How can a small helical binder suit a surface that mixes oily and charged chemistry? The target, an SMP-30/gluconolaconase/LRE-like protein from Pseudomonadota, presents strands and loops bearing valine, threonine and tyrosine beside a helical stretch rich in polar and charged side chains. A binder must cover nonpolar surface without leaving buried polar groups short of partners.

Target sequence: MNRLGRDEPLPPQMQGRWIGADDPLSELVVNGGTITCFGSVVNYDHKVIIEKDGALTVGLGVDDDSRIDDFQRENITGLVITPDGRFVVYNVRFGLEFVRPTP

Starting minibinder, 76 residues: SLEDELKRELERIRRQFRQVYDDFFEEAPSLIAENSPSARREFRQLQRETDQKFDALAAERDAVQERLAEAEAANQ

Predicted structure:
């Protein structure tokens, strides 16, 4: 598993502004390696990018074990573009689909 | 020493946190991609099971950290 630092960009397909499919007040912004979810920057240290079964997945992690519990449960930890083109963001407590905002 | 044993125990727990997450991370995308009613139920179940494992590990870590703090204070 190749770990990439915070300043390495997320895949181009994930870049830009997204809104919740069921809640247009939910906002996700990806700018390079920076992820802002509901106005708060996700404080992660490393990511892995995996393509498997037609899905493009990014997993987020932290290096500091004092932060592992809080990070894994209070922040997004996974971002996936499915083979049918849905963008889903998840952790162990939620999963939300995001779409591009309409012009 | 007790301090050394407790530090090793914290490292074991840290490795378990990472393994529990790695298992979740590897399994979740396929369920999300399938998106059938059964896959959605399986994803929610996976989330609950993983969160329960995190709760148990967090409790274990907290207990070991308290013991380590006591051992460190006793050596000062």
């Amino acid at each position: 598993m190749n770990r990439l630092g915070r300043d390495e960009p997320l895949p181009p397909q994930m870049q830009g502004r997204w809104i919740g499919a069921d809640d247009p007040l939910s906002e996700l912004v990806v700018n390079g390696g920076t992820i802002t979810c509901f106005g708060s920057v996700v404080n992660y240290d490393h990511k892995v990018i995996i393509e498997k079964d037609g899905a493009l997945t990014v997993g987020l992690g932290v290096d500091d074990d004092s932060r592992i519990d809080d990070f894994q449960r209070e922040n997004i930890t996974g971002l996936v573009i499915t083979p049918d083109g849905r963008f889903v963001v998840y952790n162990v407590r939620f999963g939300l689909e995001f779409v591009r905002p309409t012009p | 020493s007790l301090e050394d044993e407790l530090k090793r125990e914290l490292e074991r727990i840290r490795r378990q946190f990472r393994q529990v997450y790695d298992d979740f991370f590897e399994e979740a995308p396929s369920l999300i991609a399938e998106n059938s009613p059964s896959a959605r139920r399986e994803f929610r179940q996976l989330q609950r099971e993983t969160d329960q494992k995190f709760d148990a590990l967090a409790a274990e870590r907290d207990a070991v950290q308290e013991r380590l703090a006591e051992a460190e204070a006793a050596n000062q």

All structures and binding outcomes described here are computed, and none is measured. Each round makes substitutions in the binder and compares the result with the baseline, the best design so far.

## Round 1: D55E

What does D55E, a longer acid in the binder's second helix, do?

Prediction: It is tolerated, and the baseline stays. Binder Asp55 forms a salt bridge with target Arg73, whereas Glu55 pairs with target Arg93. Binder Asp51 also loses its bridge to Arg73, so the charge pairing shifts without evident benefit.

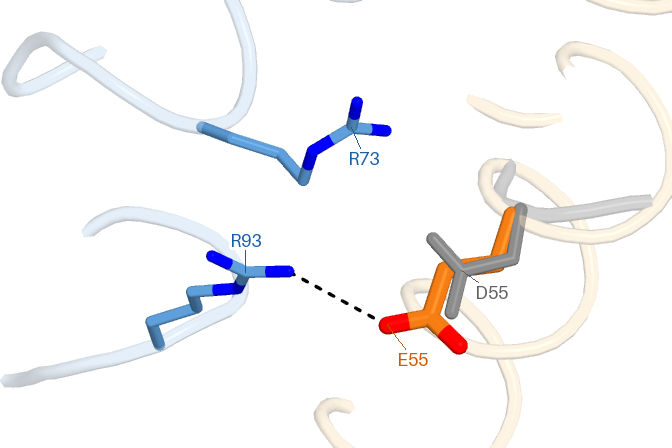
D55E beside target Arg73 and Arg93, with the old side chain gray, the new one orange and target residues blue. In every panel, a dashed line is a polar contact in that particular model; some don't hold up in repeat predictions, and the text doesn't count them.

## Round 2: Y21H and F54L

How do two smaller side chains fare, Y21H in the first helix and F54L in the second?

Prediction: The pair is computed to be neutral and is not kept. Binder His21 retains tyrosine's contact with target Gln72 and meets Ile68, but gives up packing and hydrogen bonding with Thr77. Binder Leu54 still covers target Gln72, Arg73 and Val92, suggesting that an aromatic ring is dispensable there.

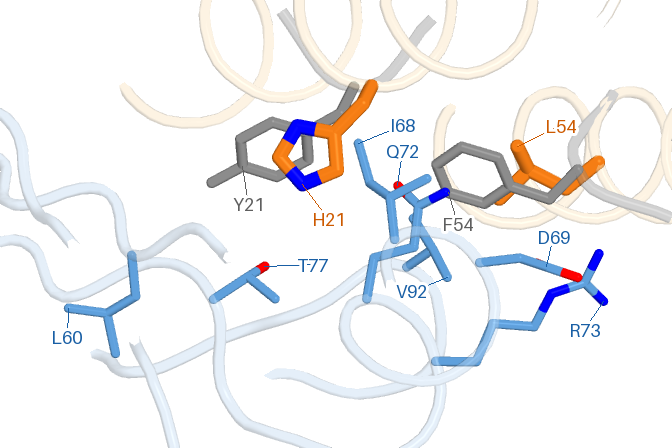
Y21H and F54L with target Ile68, Gln72, Arg73, Thr77 and Val92.

## Round 3: D22M

What follows when D22M replaces a first-helix acid with a nonpolar chain?

Prediction: Modelled binding is about the same, so the baseline stands. Binder Asp22 has no lasting partner, while methionine reaches target Met1. Chain ends are often mobile, which may make this contact worth little.

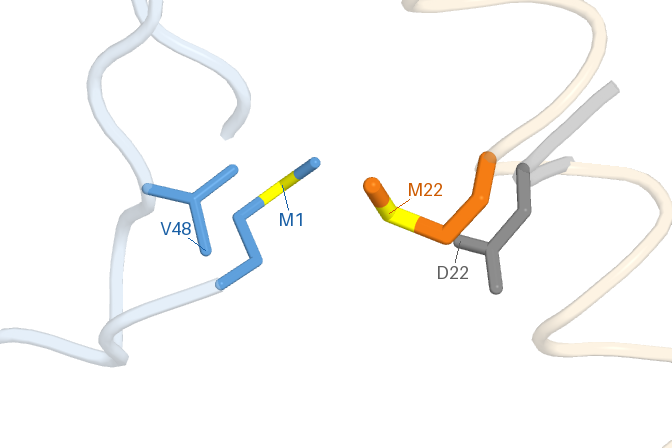
D22M with target Met1 and Val48.

## Round 4: Y21W and I32Q

How does the first helix respond to the bulkier Y21W together with the more polar I32Q?

Prediction: This design is predicted to bind worse and is dropped. Binder Trp21 loses tyrosine's contacts with target Thr77. Binder Gln32 stays against target Val80 and Tyr90 but leaves Val88, and the backbone hydrogen bonds from binder positions 32 and 33 to target Arg86 disappear. Either substitution could be responsible.

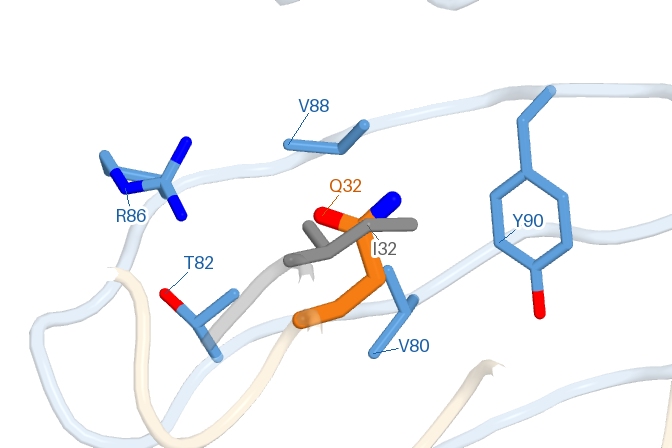
I32Q with target Val80, Thr82, Arg86, Val88 and Tyr90.

## Round 5: Q47V

What is the effect of Q47V, which puts a short, branched side chain in the second helix?

Prediction: It is predicted to be severely damaging and is discarded. Binder Gln47 hydrogen bonds to the backbone of target Asn91 and Phe94 and rests against Val92. Valine's side chain cannot make such bonds, a plausible cause, although the variant cannot be placed reliably on the target.

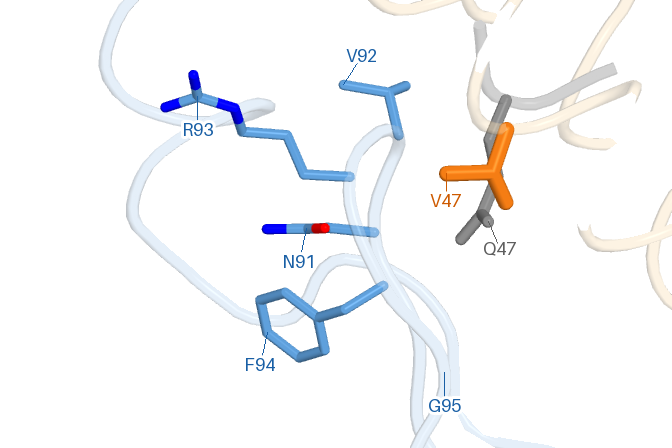
Q47V with target Asn91, Val92 and Phe94.

## Round 6: F24Y and A28R

What if F24Y adds a hydroxyl and A28R a long, charged chain one turn along the first helix?

Prediction: The design is far less likely to bind, by the model, and the baseline holds. Binder Phe24 and Ala28 lie against target Tyr90, with Phe24 also covering target Asn91 and Val92. Added bulk or polarity may disrupt this fit, but no dependable arrangement emerges, and neither substitution is tested alone.

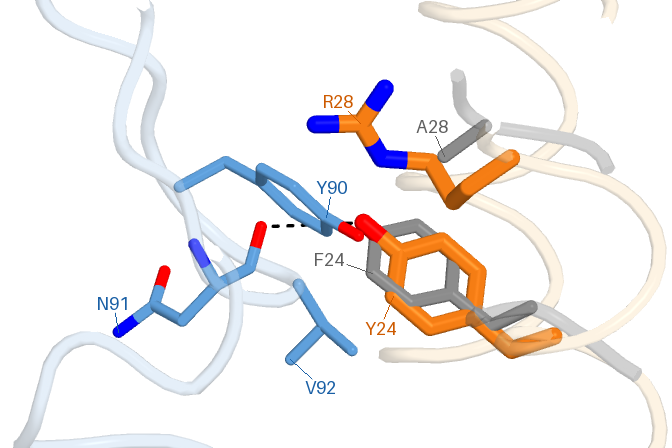
F24Y and A28R with target Tyr90, Asn91 and Val92.

## Round 7: Y21F and A58S

What happens when Y21F removes a hydroxyl from the first helix and A58S adds one to the second?

Prediction: Together they are tolerated, without displacing the baseline. Binder Phe21 keeps target Gln72 but loses Thr77, while binder Ser58 hydrogen bonds to target Asp69. The changes may offset each other, or each may matter little.

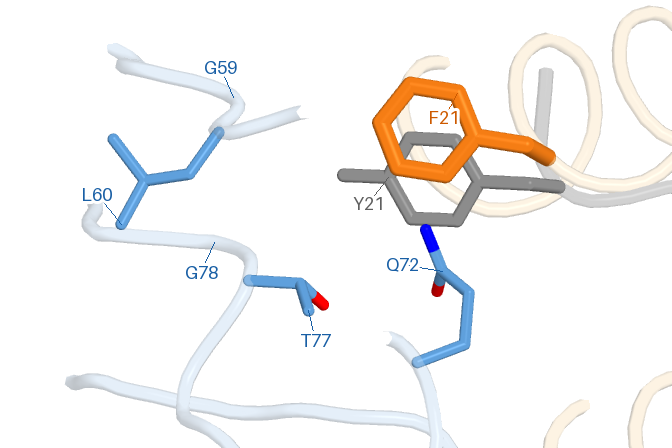
Y21F with target Leu60, Gln72 and Thr77.

## Round 8: Q47W

How does a large aromatic group, introduced by Q47W, fare in the second helix?

Prediction: It is computed to be strongly unfavorable, so glutamine stays. The model finds no trustworthy binding geometry. Since small valine and large tryptophan both fare badly, the likely requirement is glutamine's reach and its amide, which can pair with the target backbone.

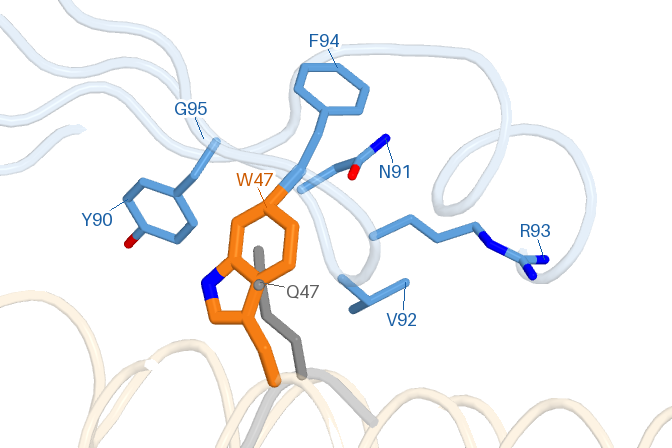
Q47W with target Tyr90, Asn91, Val92 and Phe94.

## Round 9: F25Q and A33I

What comes of making one first-helix site polar with F25Q and enlarging another with A33I?

Prediction: The pair is predicted to be advantageous and becomes the baseline. Binder Phe25 lies on target Val48, Ile50 and Thr57 through Gly59, whereas Gln25 instead contacts and hydrogen bonds to target Tyr90. Binder Ile33 preserves alanine's contacts with target Thr82 and Arg86 and adds Ala55 and Pro83. The polar bond or the wider nonpolar coverage could explain the gain, but their shares are unknown.

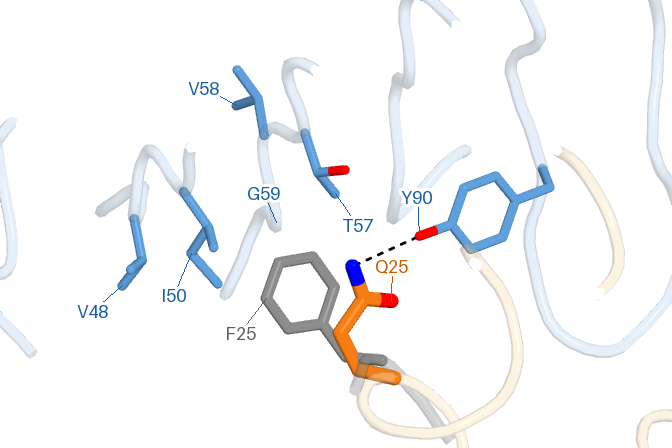
F25Q with target Val48, Ile50, Thr57 and Tyr90.

## Round 10: A58S

What does the second-helix substitution A58S do alone?

Prediction: It makes little difference to computed binding and is left out. Binder Ala58 only grazes target Asp69 and Arg73, while serine hydrogen bonds to Asp69. That bond may merely replace one with water.

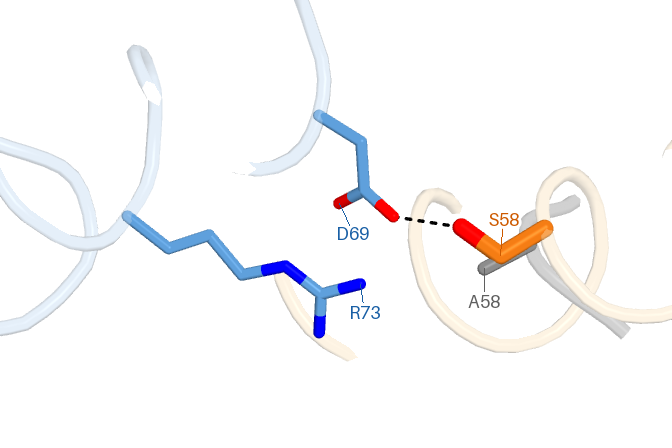
A58S with target Asp69 and Arg73.

## Round 11: F17Y and E26D

How do two conservative first-helix substitutions, F17Y and E26D, compare with the baseline?

Prediction: They are predicted to be tolerated, and neither is adopted. Binder Tyr17 sits against target Ile68 and Asp69, as phenylalanine does. The shorter binder Asp26 loses glutamate's salt bridge to target Lys52, apparently at little cost.

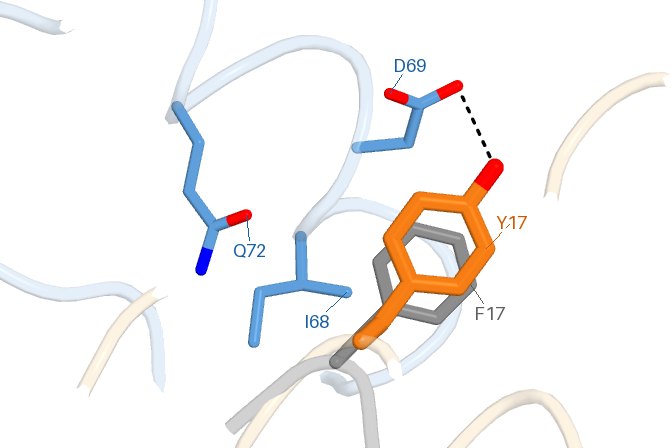
F17Y with target Ile68, Asp69 and Gln72.

## Round 12: N35D

What does a negative charge from N35D do in the loop between the binder's helices?

Prediction: Binding is about as likely as before, by the model, and asparagine remains. Binder Asp35 adds a salt bridge to the existing contact with target Arg86, while binder Ile33 slips off target Thr82. The cost of stripping water from the charges may cancel their attraction.

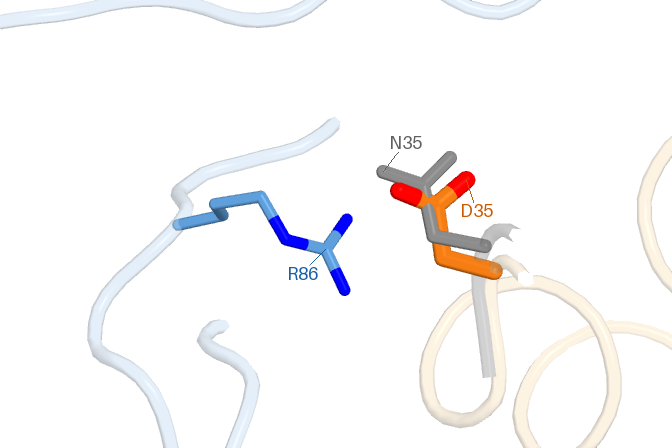
N35D with target Arg86.

## Round 13: E26Q

What if E26Q removes a first-helix charge while preserving side-chain length?

Prediction: The substitution is computed to be neutral, leaving the baseline in place. Binder Gln26 has no stable partner, so the bridge to target Lys52 is lost again. Together with round 11, this suggests that the bridge contributes little.

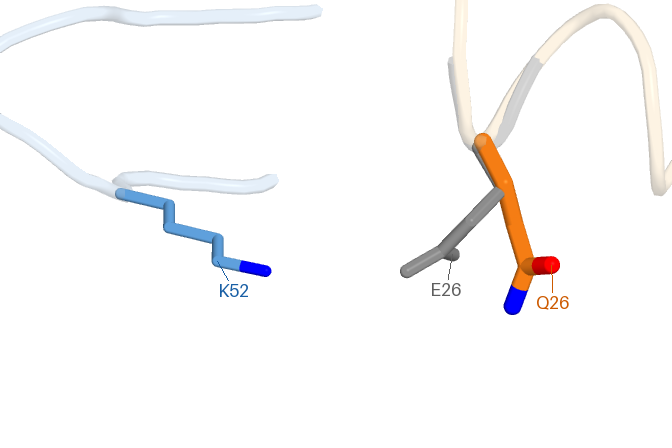
E26Q with target Lys52.

## Round 14: R14Y

How does R14Y, exchanging a positive charge for an aromatic ring in the first helix, turn out?

Prediction: The design is predicted to bind better and is carried forward. Binder Arg14 touches target Asp65 and forms a salt bridge with it, whereas Tyr14 lies across target Asp65 and Ser66. Binder Arg18 also gains a hydrogen bond to the backbone of target Val62. A broad ring may suit this helical surface better than a flexible charged chain.

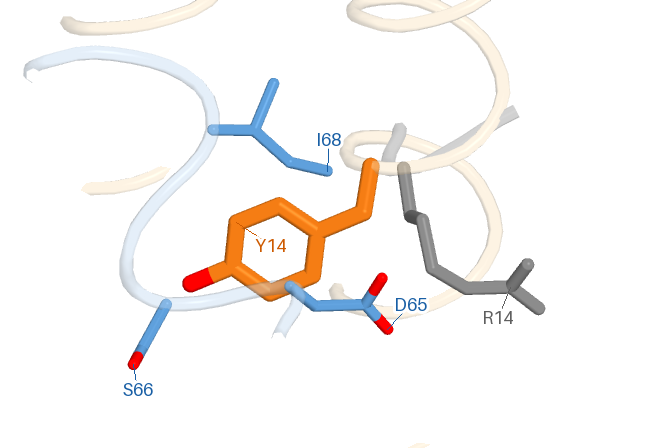
R14Y with target Asp65, Ser66 and Ile68.

## Round 15: Q19S

What results from shortening a polar first-helix side chain with Q19S?

Prediction: Expected binding hardly changes, and the baseline is retained. Neither glutamine nor serine at binder position 19 keeps in touch with the target, which fits the lack of effect.

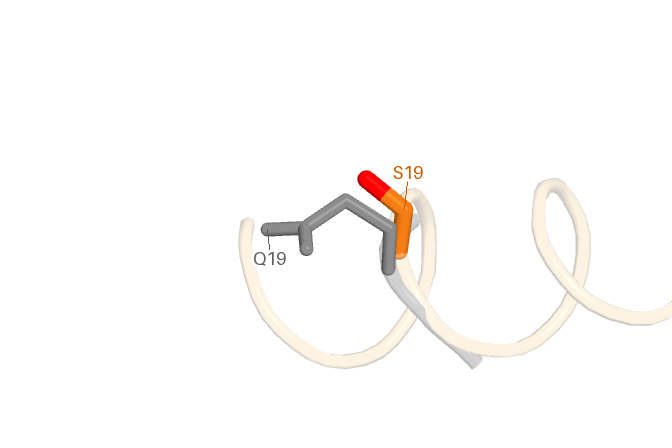
Q19S, with no target residue near enough to draw.

## Round 16: E11K

What does the charge reversal E11K do early in the first helix?

Prediction: It is computed to be favorable and joins the baseline. Neither binder Glu11 nor Lys11 makes a persistent target contact, so direct contacts do not explain the gain. Farther along, binder Gln25 moves its hydrogen bond from target Tyr90 to Thr77, and binder Ile33 trades target Thr82 for Val80. Longer-range attraction to the acidic region around target Asp65 is one possible cause.

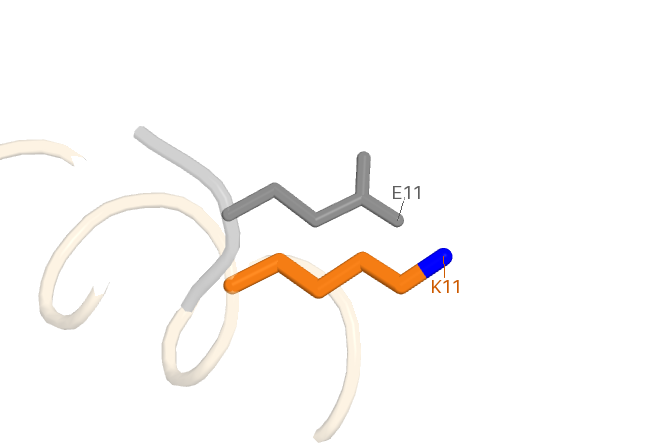
E11K, with no target residue within drawing range.

## Round 17: Y21E and F54S

What happens when Y21E and F54S replace a ring on each helix with a polar group?

Prediction: The combination is predicted to be damaging and is set aside. Binder Tyr21 nestles against target Ile68, Phe71, Gln72 and Thr77 and hydrogen bonds to the Leu60 backbone; glutamate keeps only Ile68. Binder Ser54 makes hydrogen bonds with target Gln72 and Arg73 but leaves Val92. Lost packing probably outweighs the new bonds, though neither substitution can be singled out.

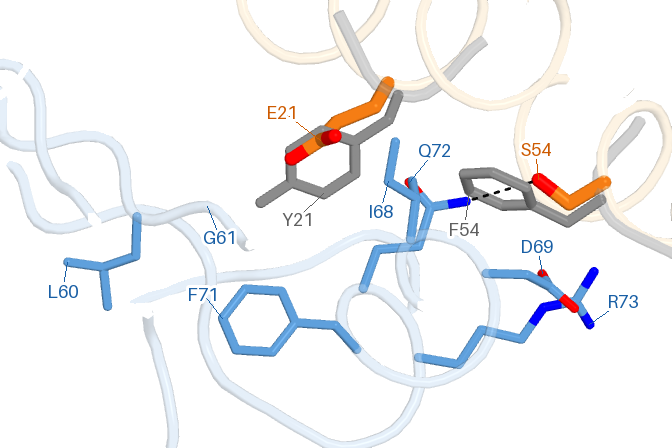
Y21E and F54S with target Leu60, Ile68, Phe71, Gln72 and Arg73.

## Round 18: I32L

How does I32L, which moves a side-chain branch late in the first helix, affect the design?

Prediction: It is tolerated, with no computed gain, so isoleucine stays. Binder Leu32 keeps the packing against target Val88 and Tyr90 and the backbone hydrogen bond to target Arg86. Nonpolar character seems to matter more here than exact shape.

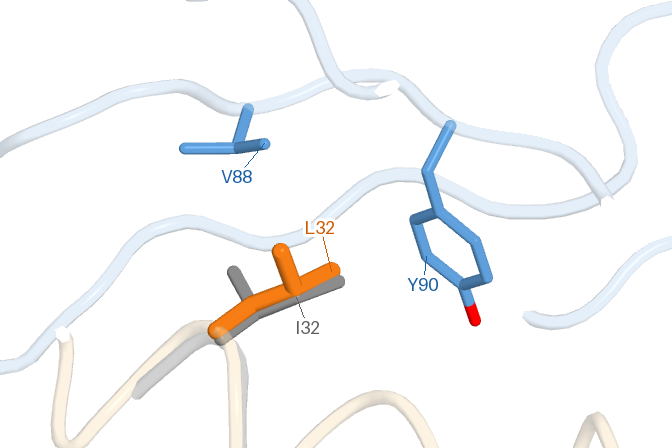
I32L with target Val88 and Tyr90.

## The resulting design

The best design is the baseline from round 16, carrying E11K, R14Y, F25Q and A33I. It is predicted to bind far better than the start, and its interface is modelled with confidence.

Final sequence: SLEDELKRELKRIYRQFRQVYDDFQEEAPSLIIENSPSARREFRQLQRETDQKFDALAAERDAVQERLAEAEAANQ

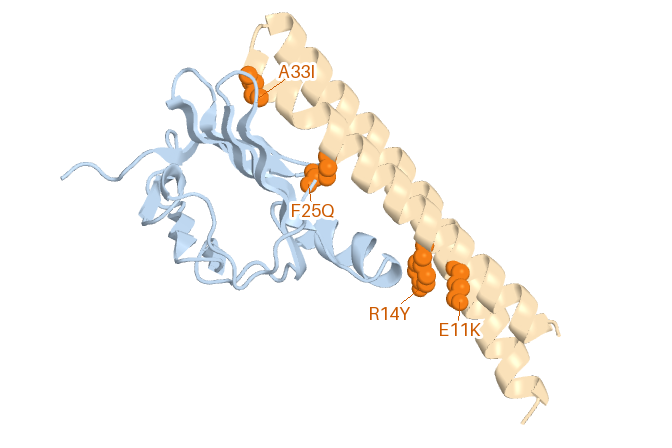
The final complex, with the target pale blue, the binder pale orange and the side chains changed by E11K, R14Y, F25Q and A33I as orange spheres.

## What this target wants

The predictions most strongly favor preserving the fit around target Tyr90 through Phe94. Binder Gln47 supplies an amide for the backbone there, while binder Phe24 and the small Ala28 lie against target Tyr90. Over the neighboring strands, they favor isoleucine or leucine at binder position 32, and binder Ile33 together with Gln25.

On the target's helical side, the model favors binder Tyr14, a single ring at position 21, and a sizeable nonpolar residue such as phenylalanine or leucine at 54, although the evidence for 21 and 54 comes from paired substitutions. It also prefers lysine to glutamate at binder position 11.

The predictions argue against valine or tryptophan at binder position 47, and against the pairs F24Y with A28R, Y21W with I32Q, and Y21E with F54S. Extra polar contacts from binder positions 35 and 58 bring no clear computed benefit, so close packing and the backbone hydrogen bonds of Gln47 appear to deserve priority.